Substitutions in a nanobody directed at a phage tail assembly chaperone-like protein

The target is a phage tail assembly chaperone-like domain-containing protein from unclassified Caudoviricetes.

Target sequence: MEVLMRIVVDLASGTVTNDTSFSPPAPATDVRASQARWHRNELIASVAWRVSRSNDEAELGLTPSEDRTALLQYVQALRDVPEQPGFASDITWPMDPAGA

Starting nanobody (VHH), numbered sequentially rather than by an antibody scheme: QVQLVESGGGLVQAGGSLRLSCAASGSTSGILSRGWYRQAPGKQRELVAVITTSGITHYADSVEGRSTISSDNAKNTVYLQLSSLKPEDTAVYYCNAFSLDGPDGYHDYYYWGQGTQVTVSS

The two are predicted to dock like this:
């Protein structure tokens, strides 16, 4: 087990501390993972209004404006992107059922 | 934890224009998108426009071509410009914000303002 440390320097005071609770990211893979999670969050945010509409329609017993199951499966697939076997080097991005 | 305050509503003549503002305060760093909804008397609340933090937008068909959503992230404020107003645009306009709980997004948060009345007279 490797112990990884972050050193924090306050340039104004010159104080140097060790953050022993810090676990630095893996080099390139961790950067790609952070970027992929950001992109995944952006995709979820771009369809959040459709989820809100679908929830309202279901609560009120209204006819859905779009296929609710397909929409929720898309959002769930987005949430599960970090669990893909190739994450974050080989990602299969789910397709929006409304705008393939 | 997020508070949204709309302003800029009022009475306007058909064919006129309005600019709605929505200021966000509180724990705003987690907001991923903001939007505008409206509800006319006796109708279901409907989306008007939405914008993500990266600038991706969507407009309802009923306002496309005559509305613009934009954001000023430094002021935590989103704007909706409406032009060529019609009596059918009369509604209470609500601002909305969306965020996720934690880095993996297991819980969705939707925040709503109290609404601002827009009335379009002929």
């Amino acid at each position: 087990m490797e112990v990884l440390m972050r050193i924090v320097v306050d340039l104004a005071s010159g104080t140097v501390t060790n953050d022993t609770s810090f676990s630095p990211p893996a080099p390139a893979t961790d950067v790609r993972a952070s970027q992929a999670r950001w992109h995944r969050n952006e995709l979820i945010a771009s369809v959040a209004w459709r989820v809100s509409r679908s929830n309202d329609e279901a609560e009120l017993g209204l006819t859905p404006s779009e296929d609710r199951t397909a929409l929720l499966q898309y959002v769930q697939a987005l949430r599960d992107v970090p669990e893909q076997p190739g994450f974050a080097s080989d990602i299969t991005w789910p397709m929006d059922p409304a705008g393939a | 934890q997020v508070q949204l305050v709309e302003s800029g509503g009022g009475l306007v003549q058909a064919g006129g224009s309005l600019r709605l503002s929505c200021a966000a305060s509180g724990s705003t760093s987690g907001i991923l998108s903001r939007g505008w909804y409206r509800q006319a008397p006796g109708k279901q609340r409907e989306l008007v426009a939405v914008i993500t933090t990266s600038g991706i937008t969507h407009y309802a068909d009923s306002v496309e071509g005559r509305s613009t959503i934009s954001s000023d992230n430094a002021k935590n404020t989103v704007y909706l410009q409406l032009s060529s107003l019609k009596p059918e645009d009369t509604a209470v306009y609500y601002c909305n914000a969306f965020s996720l709980d934690g880095p993996d997004g297991y819980h969705d948060y939707y925040y709503w303002g109290q609404g601002t009345q827009v009335t379009v007279s002929s």

All structures and effects on binding described here are inferred by computation, and none has been measured.

Assuming the binder acquires V50I and G105S, the complex is predicted to be less stable. In the starting design, Val50 of CDR2 rests against target Trp49, and Gly105 of CDR3 makes a backbone hydrogen bond to target Arg79. The candidate cannot be placed reliably on the target, so its contacts do not reveal which substitution is responsible. The starting design remains the current lead.

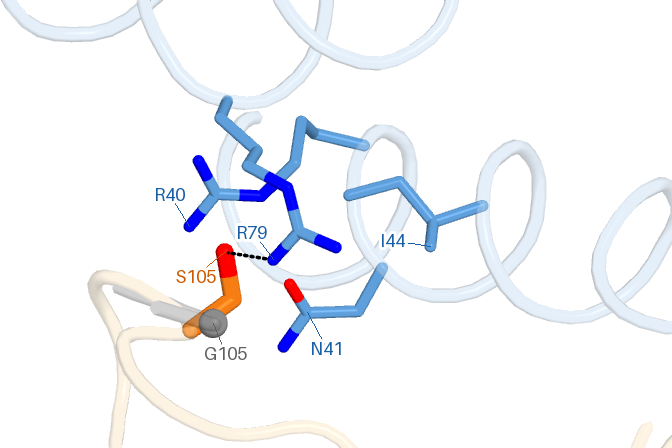
G105S, with the old side chain in gray, the new one in orange, and target Arg40, Asn41, Ile44 and Arg79 in blue. Here and below, any dashes link polar atoms that lie close in one sampled model; some don't hold up in repeat predictions, and the text doesn't count them.

With the change F98I, the binder's modelled hold on the target is looser. Phe98 of CDR3 covers a nonpolar helical patch formed by target Ile44, Ala45 and Ala48. No dependable arrangement emerges with isoleucine, which suggests that a smaller, branched side chain cannot replace the broad ring. The binder keeps Phe98.

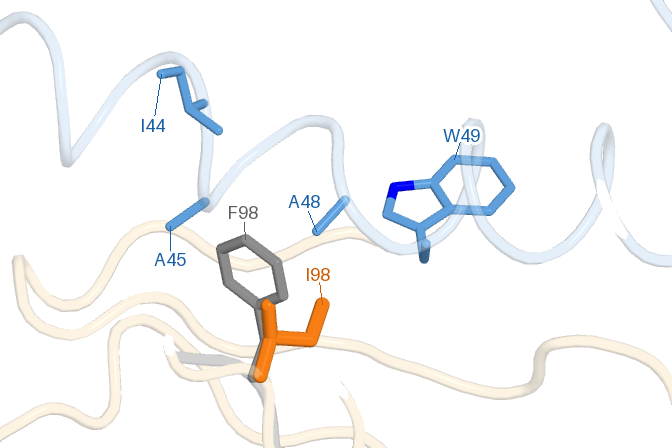
F98I, overlaid on the earlier design's pose, with target Ile44, Ala45, Ala48 and Trp49.

For P103Y, the prediction is better binding. Pro103 of CDR3 makes a backbone hydrogen bond to target Arg40. Tyrosine preserves it, adds a backbone bond to target Arg37 and lies against that arginine, a favorable partner for an aromatic ring. Elsewhere, binder Leu32 gains contact with target Asn41, and binder Tyr106 settles against target Arg79 and bonds to its backbone. These gains appear to outweigh a lost salt bridge between binder Asp104 and target Arg37. The candidate becomes the current lead.

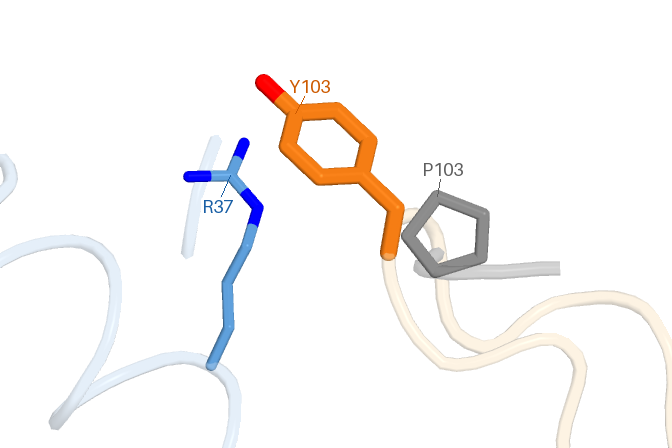
P103Y beside target Arg37.

The predicted affinity of the candidate bearing L32E and S33Y is severely compromised. In CDR1 of the current lead, Leu32 sits against target Asn41 and Ala45, while Ser33 only grazes Ala45. A charge and a bulky ring may be hard to accommodate so near the helix, but the candidate yields no trustworthy structure to confirm this. Neither substitution is kept.

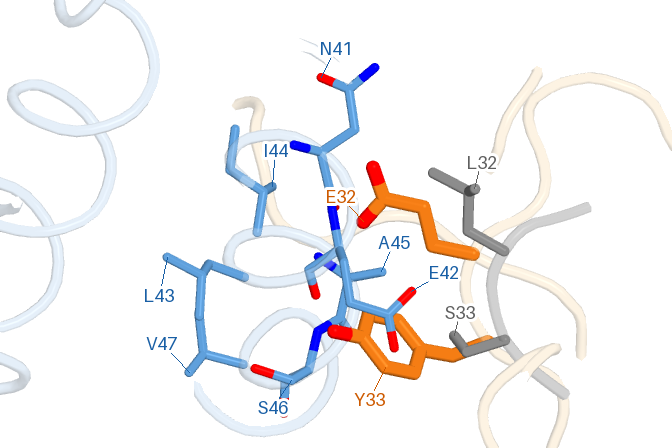
L32E and S33Y, overlaid on the earlier design's pose, with target residues Asn41 through Val47.

In the model, L32A renders the binder stickier toward the target. Shortening this CDR1 side chain gives up its contact with target Asn41 and leaves only a glancing one with Ala45. Binder Tyr106 also loses its bond to the backbone of target Arg79. The contacts do not explain the gain, although a small residue may ease crowding. L32A joins P103Y in the current lead.

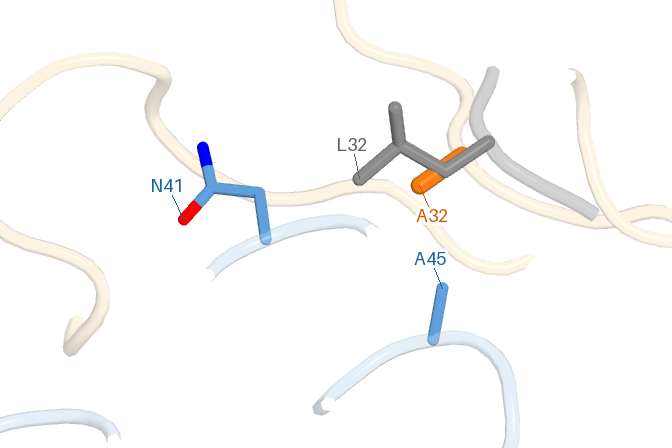
L32A with target Asn41 and Ala45.

Compared with the current lead, a candidate carrying D104N and Y106H is expected to bind more loosely. In CDR3, Asn104 makes a backbone hydrogen bond to target Arg40, which Asp104 only brushes. His106 still leans on target Arg79 but lacks the tyrosine's hydrogen bond to target Asp80, perhaps because it is shorter. That loss may contribute, though the effects cannot be separated, and both substitutions are dropped.

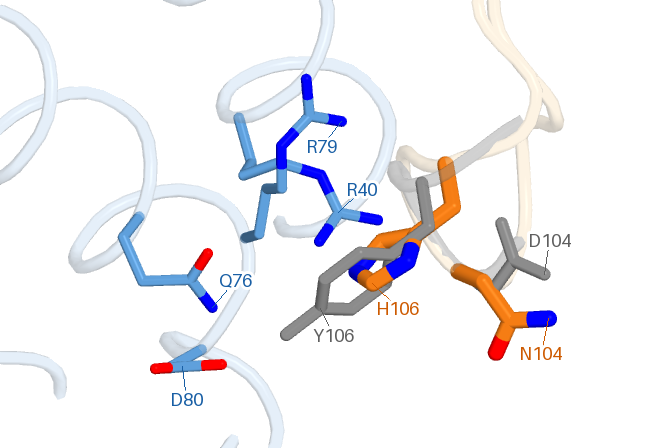
D104N and Y106H with target Arg40, Gln76, Arg79 and Asp80.

If the binder takes on G105L and Y106L, the computed complex is less stable. Leu105 of CDR3 retains the backbone bond to target Arg79 and adds contact with Arg40, whereas Leu106 no longer engages target Arg79 or Asp80. Binder Tyr103 gains a hydrogen bond and Asp104 a salt bridge to target Arg37, but binder Leu100 parts from target Ile44. Losing a polar partner for target Asp80 is again a plausible cost. The current lead stands.

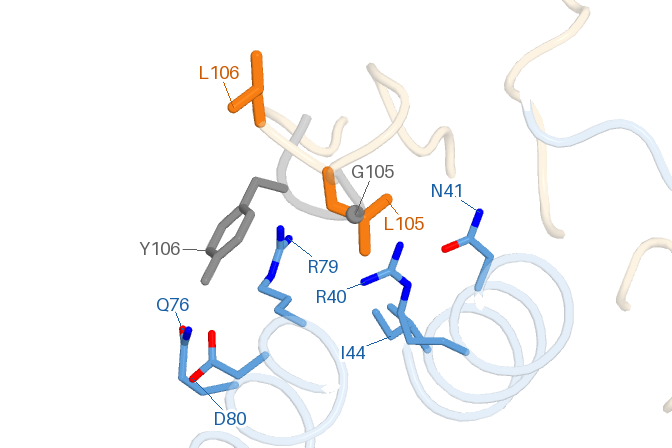
G105L and Y106L with target Arg40, Asn41, Ile44, Gln76, Arg79 and Asp80.

The changes T53S and Y106F leave the predicted hold on the target far looser. Ser53 of CDR2 forms a hydrogen bond to target Glu42, which threonine scarcely reaches, and binder Asp104 gains a salt bridge to target Arg37. However, the binder shifts, and its Phe106 lies against target Arg6 and Phe22 instead of Arg79 and Asp80. The missing hydroxyl may help hold CDR3 in position. Neither substitution is retained.

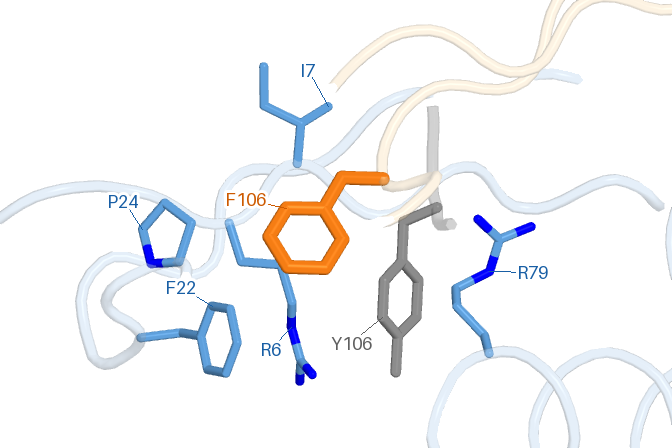
Y106F, with the old binder overlaid on the new pose, among target Arg6, Ile7, Phe22, Pro24 and Arg79.

For G102R with Y103F, the computed verdict is worse binding. These CDR3 positions keep their backbone hydrogen bonds, from 102 to target Asn41 and from 103 to target Arg37 and Arg40, but phenylalanine does not rest on Arg37 as tyrosine does. Either that loss or the added positive charge near the target's arginines could be responsible. The candidate is set aside.

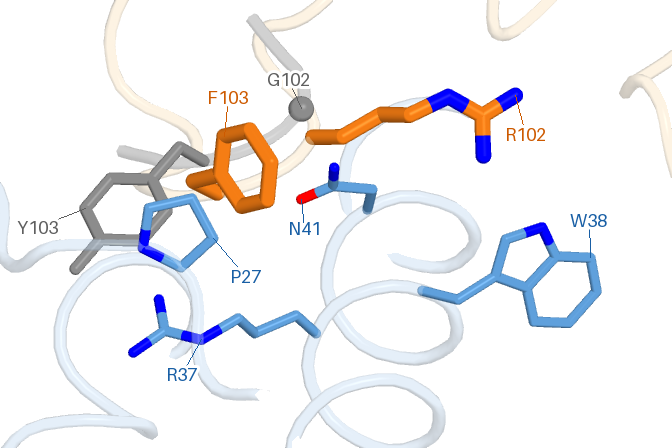
G102R and Y103F, with the old binder overlaid on the new pose, near target Pro27, Arg37, Trp38 and Asn41.

Modelled affinity with S33A and V50I is compromised. Ala33 of CDR1 meets target Ala45 more fully than serine does, and Ile50 of CDR2 reaches target Ser46 as well as Trp49, so the contacts offer no evident cause. V50I has now appeared in two poorer candidates, hinting that valine fits better, although it is not tested alone. The current lead is unchanged.

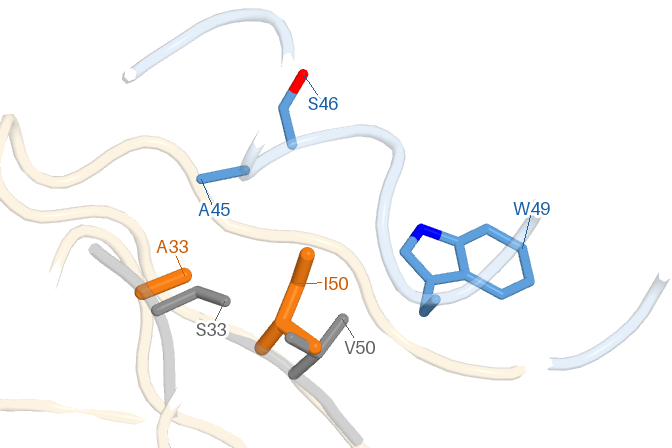
S33A and V50I with target Ala45, Ser46 and Trp49.

Together, A32R and D101N are predicted to render the binder much less sticky toward the target. Beforehand, Ala32 of CDR1 makes only marginal contact with target Ala45, as does Asp101 of CDR3 with target Asn41. No reliable complex emerges afterward. A long arginine may crowd the helix, and both substitutions make the binder more positive near a basic part of the target. Neither is carried forward.

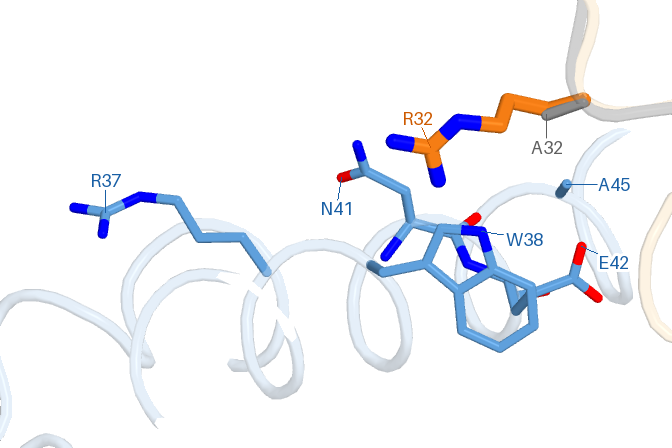
A32R, overlaid on the earlier design's pose, with target Arg37, Trp38, Asn41, Glu42 and Ala45.

Relative to the current lead, I56S produces roughly equivalent predicted binding. Ile56 of CDR2 has no persistent target contact in this design, and serine only skims target Glu42, consistent with a peripheral position. Isoleucine stays.

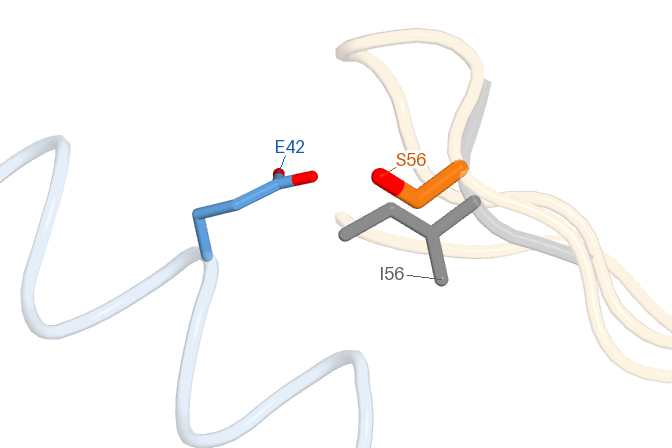
I56S beside target Glu42.

Should the binder acquire S54M and L100D, the complex is expected to be far less stable. Ser54 of CDR2 touches target Trp38 and hydrogen-bonds to target Glu42 through both backbone and side chain, while Leu100 of CDR3 lies on target Asn41 and Ile44. Methionine removes a hydroxyl, and aspartate brings charge to a largely nonpolar contact. Either could explain why the candidate finds no convincing placement, and both are discarded.

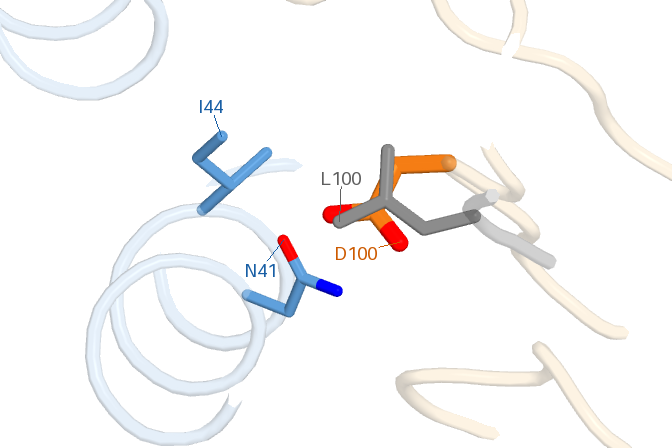
L100D, overlaid on the earlier design's pose, with target Asn41 and Ile44.

With the changes S33A and Y106R, the computed hold on the target is tighter. Ala33 of CDR1, like serine, only grazes target Ala45. Arg106 of CDR3 keeps the contact with target Arg79, bonds to its backbone and replaces the tyrosine's hydrogen bond to target Asp80 with a salt bridge. This charge pairing is a plausible source of the gain, though a contribution from alanine cannot be excluded. Both substitutions enter the current lead.

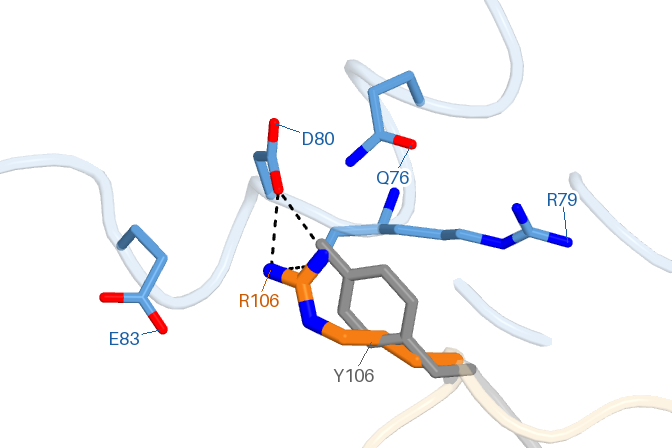
Y106R with target Gln76, Arg79, Asp80 and Glu83.

For D104Q, the prediction is far worse binding. Asp104 of CDR3 has only faint contact with target Arg37, Arg40 and Arg79, and glutamine gains a backbone bond to Arg40. However, binder Arg106 loses its packing against target Arg79 and its salt bridge to Asp80, and binder Tyr110 separates from target Ser52. The aspartate may support the loop's shape or offset the surrounding positive charge, and it is retained.

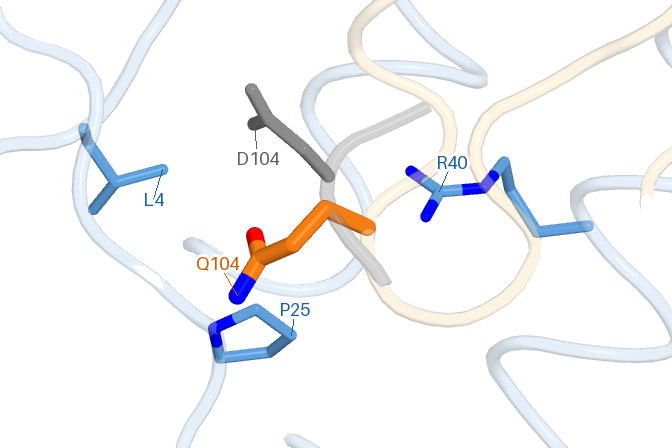
D104Q, with the old binder overlaid on the new pose, near target Leu4, Pro25 and Arg40.

Expected affinity with A33M and F98K is greatly reduced. Methionine enlarges a CDR1 residue next to target Ala45, and lysine replaces the CDR3 ring that covers target Ile44, Ala45 and Ala48. The candidate has no well-defined bound position. Burying a charge on this patch is probably costly, although crowding by methionine may also matter. Neither substitution is adopted.

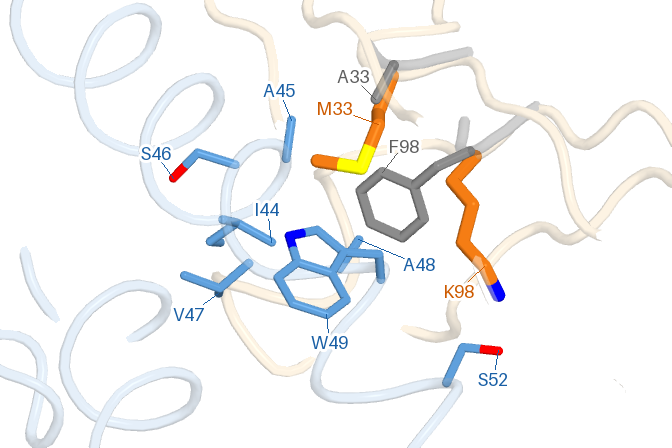
A33M and F98K, overlaid on the earlier design's pose, with target Ile44 through Trp49 and Ser52.

As modelled, L100I and Y110F render the binder stickier toward the target. In CDR3, Ile100 keeps the contacts with target Asn41 and Ile44. Phe110 stays against target Ala48 and Ser52 while giving up the tyrosine's hydrogen bond to the Ala48 backbone, and binder Asp101 gains a backbone bond to target Asn41. The loop may seat better, but neither substitution can be credited alone. Both are kept.

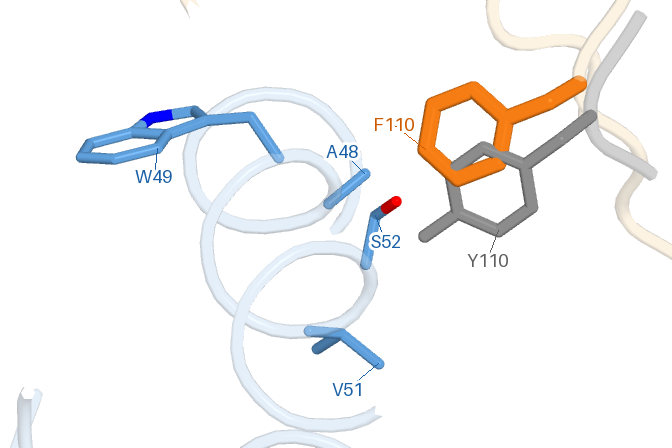
Y110F with target Ala48, Trp49, Val51 and Ser52.

This last candidate is the best overall, carrying L32A, S33A, L100I, P103Y, Y106R and Y110F. It is predicted to bind far better than the starting design, and its interface is modelled with confidence.

Final sequence: QVQLVESGGGLVQAGGSLRLSCAASGSTSGIAARGWYRQAPGKQRELVAVITTSGITHYADSVEGRSTISSDNAKNTVYLQLSSLKPEDTAVYYCNAFSIDGYDGRHDYFYWGQGTQVTVSS

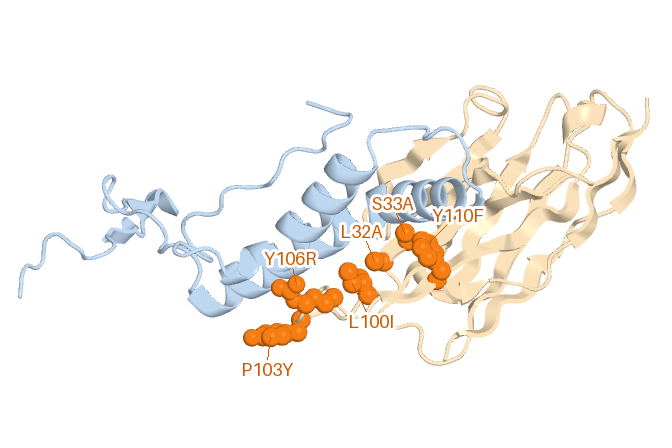
The final complex, with the target in pale blue, the binder in pale orange and the side chains that differ from the start as orange spheres.

The predictions favor a binder that covers the target helix from Arg37 to Ser52 with largely nonpolar side chains. Binder Phe98 lies over target Ile44, Ala45 and Ala48, flanked by an aliphatic residue at binder position 100 and an aromatic ring at 110 that needs no hydroxyl. Binder Leu47, Val50 and His58 surround target Trp49, while small residues at binder positions 32 and 33 suit the approach to target Ala45.

Around this core, the favored contacts are polar. Binder Ser54 bonds to target Glu42, and the backbone of binder residues 101 to 103 engages target Asn41, Arg40 and Arg37, with binder Tyr103 also resting on Arg37. Binder position 106 does best with a long hydrogen-bond donor, and its arginine pairs with target Asp80 and Glu83 in the final design. Binder Asp108 pairs with target Arg79, and binder Asp104 appears worth keeping despite its sparse contacts. The predictions disfavor replacing the binder's ring at 98 or its acid at 104. Less certainly, because the evidence comes from paired substitutions, they also disfavor bulk or charge at 32 and 33, isoleucine at 50, methionine at 54, charge at 100 and nonpolar residues at 106.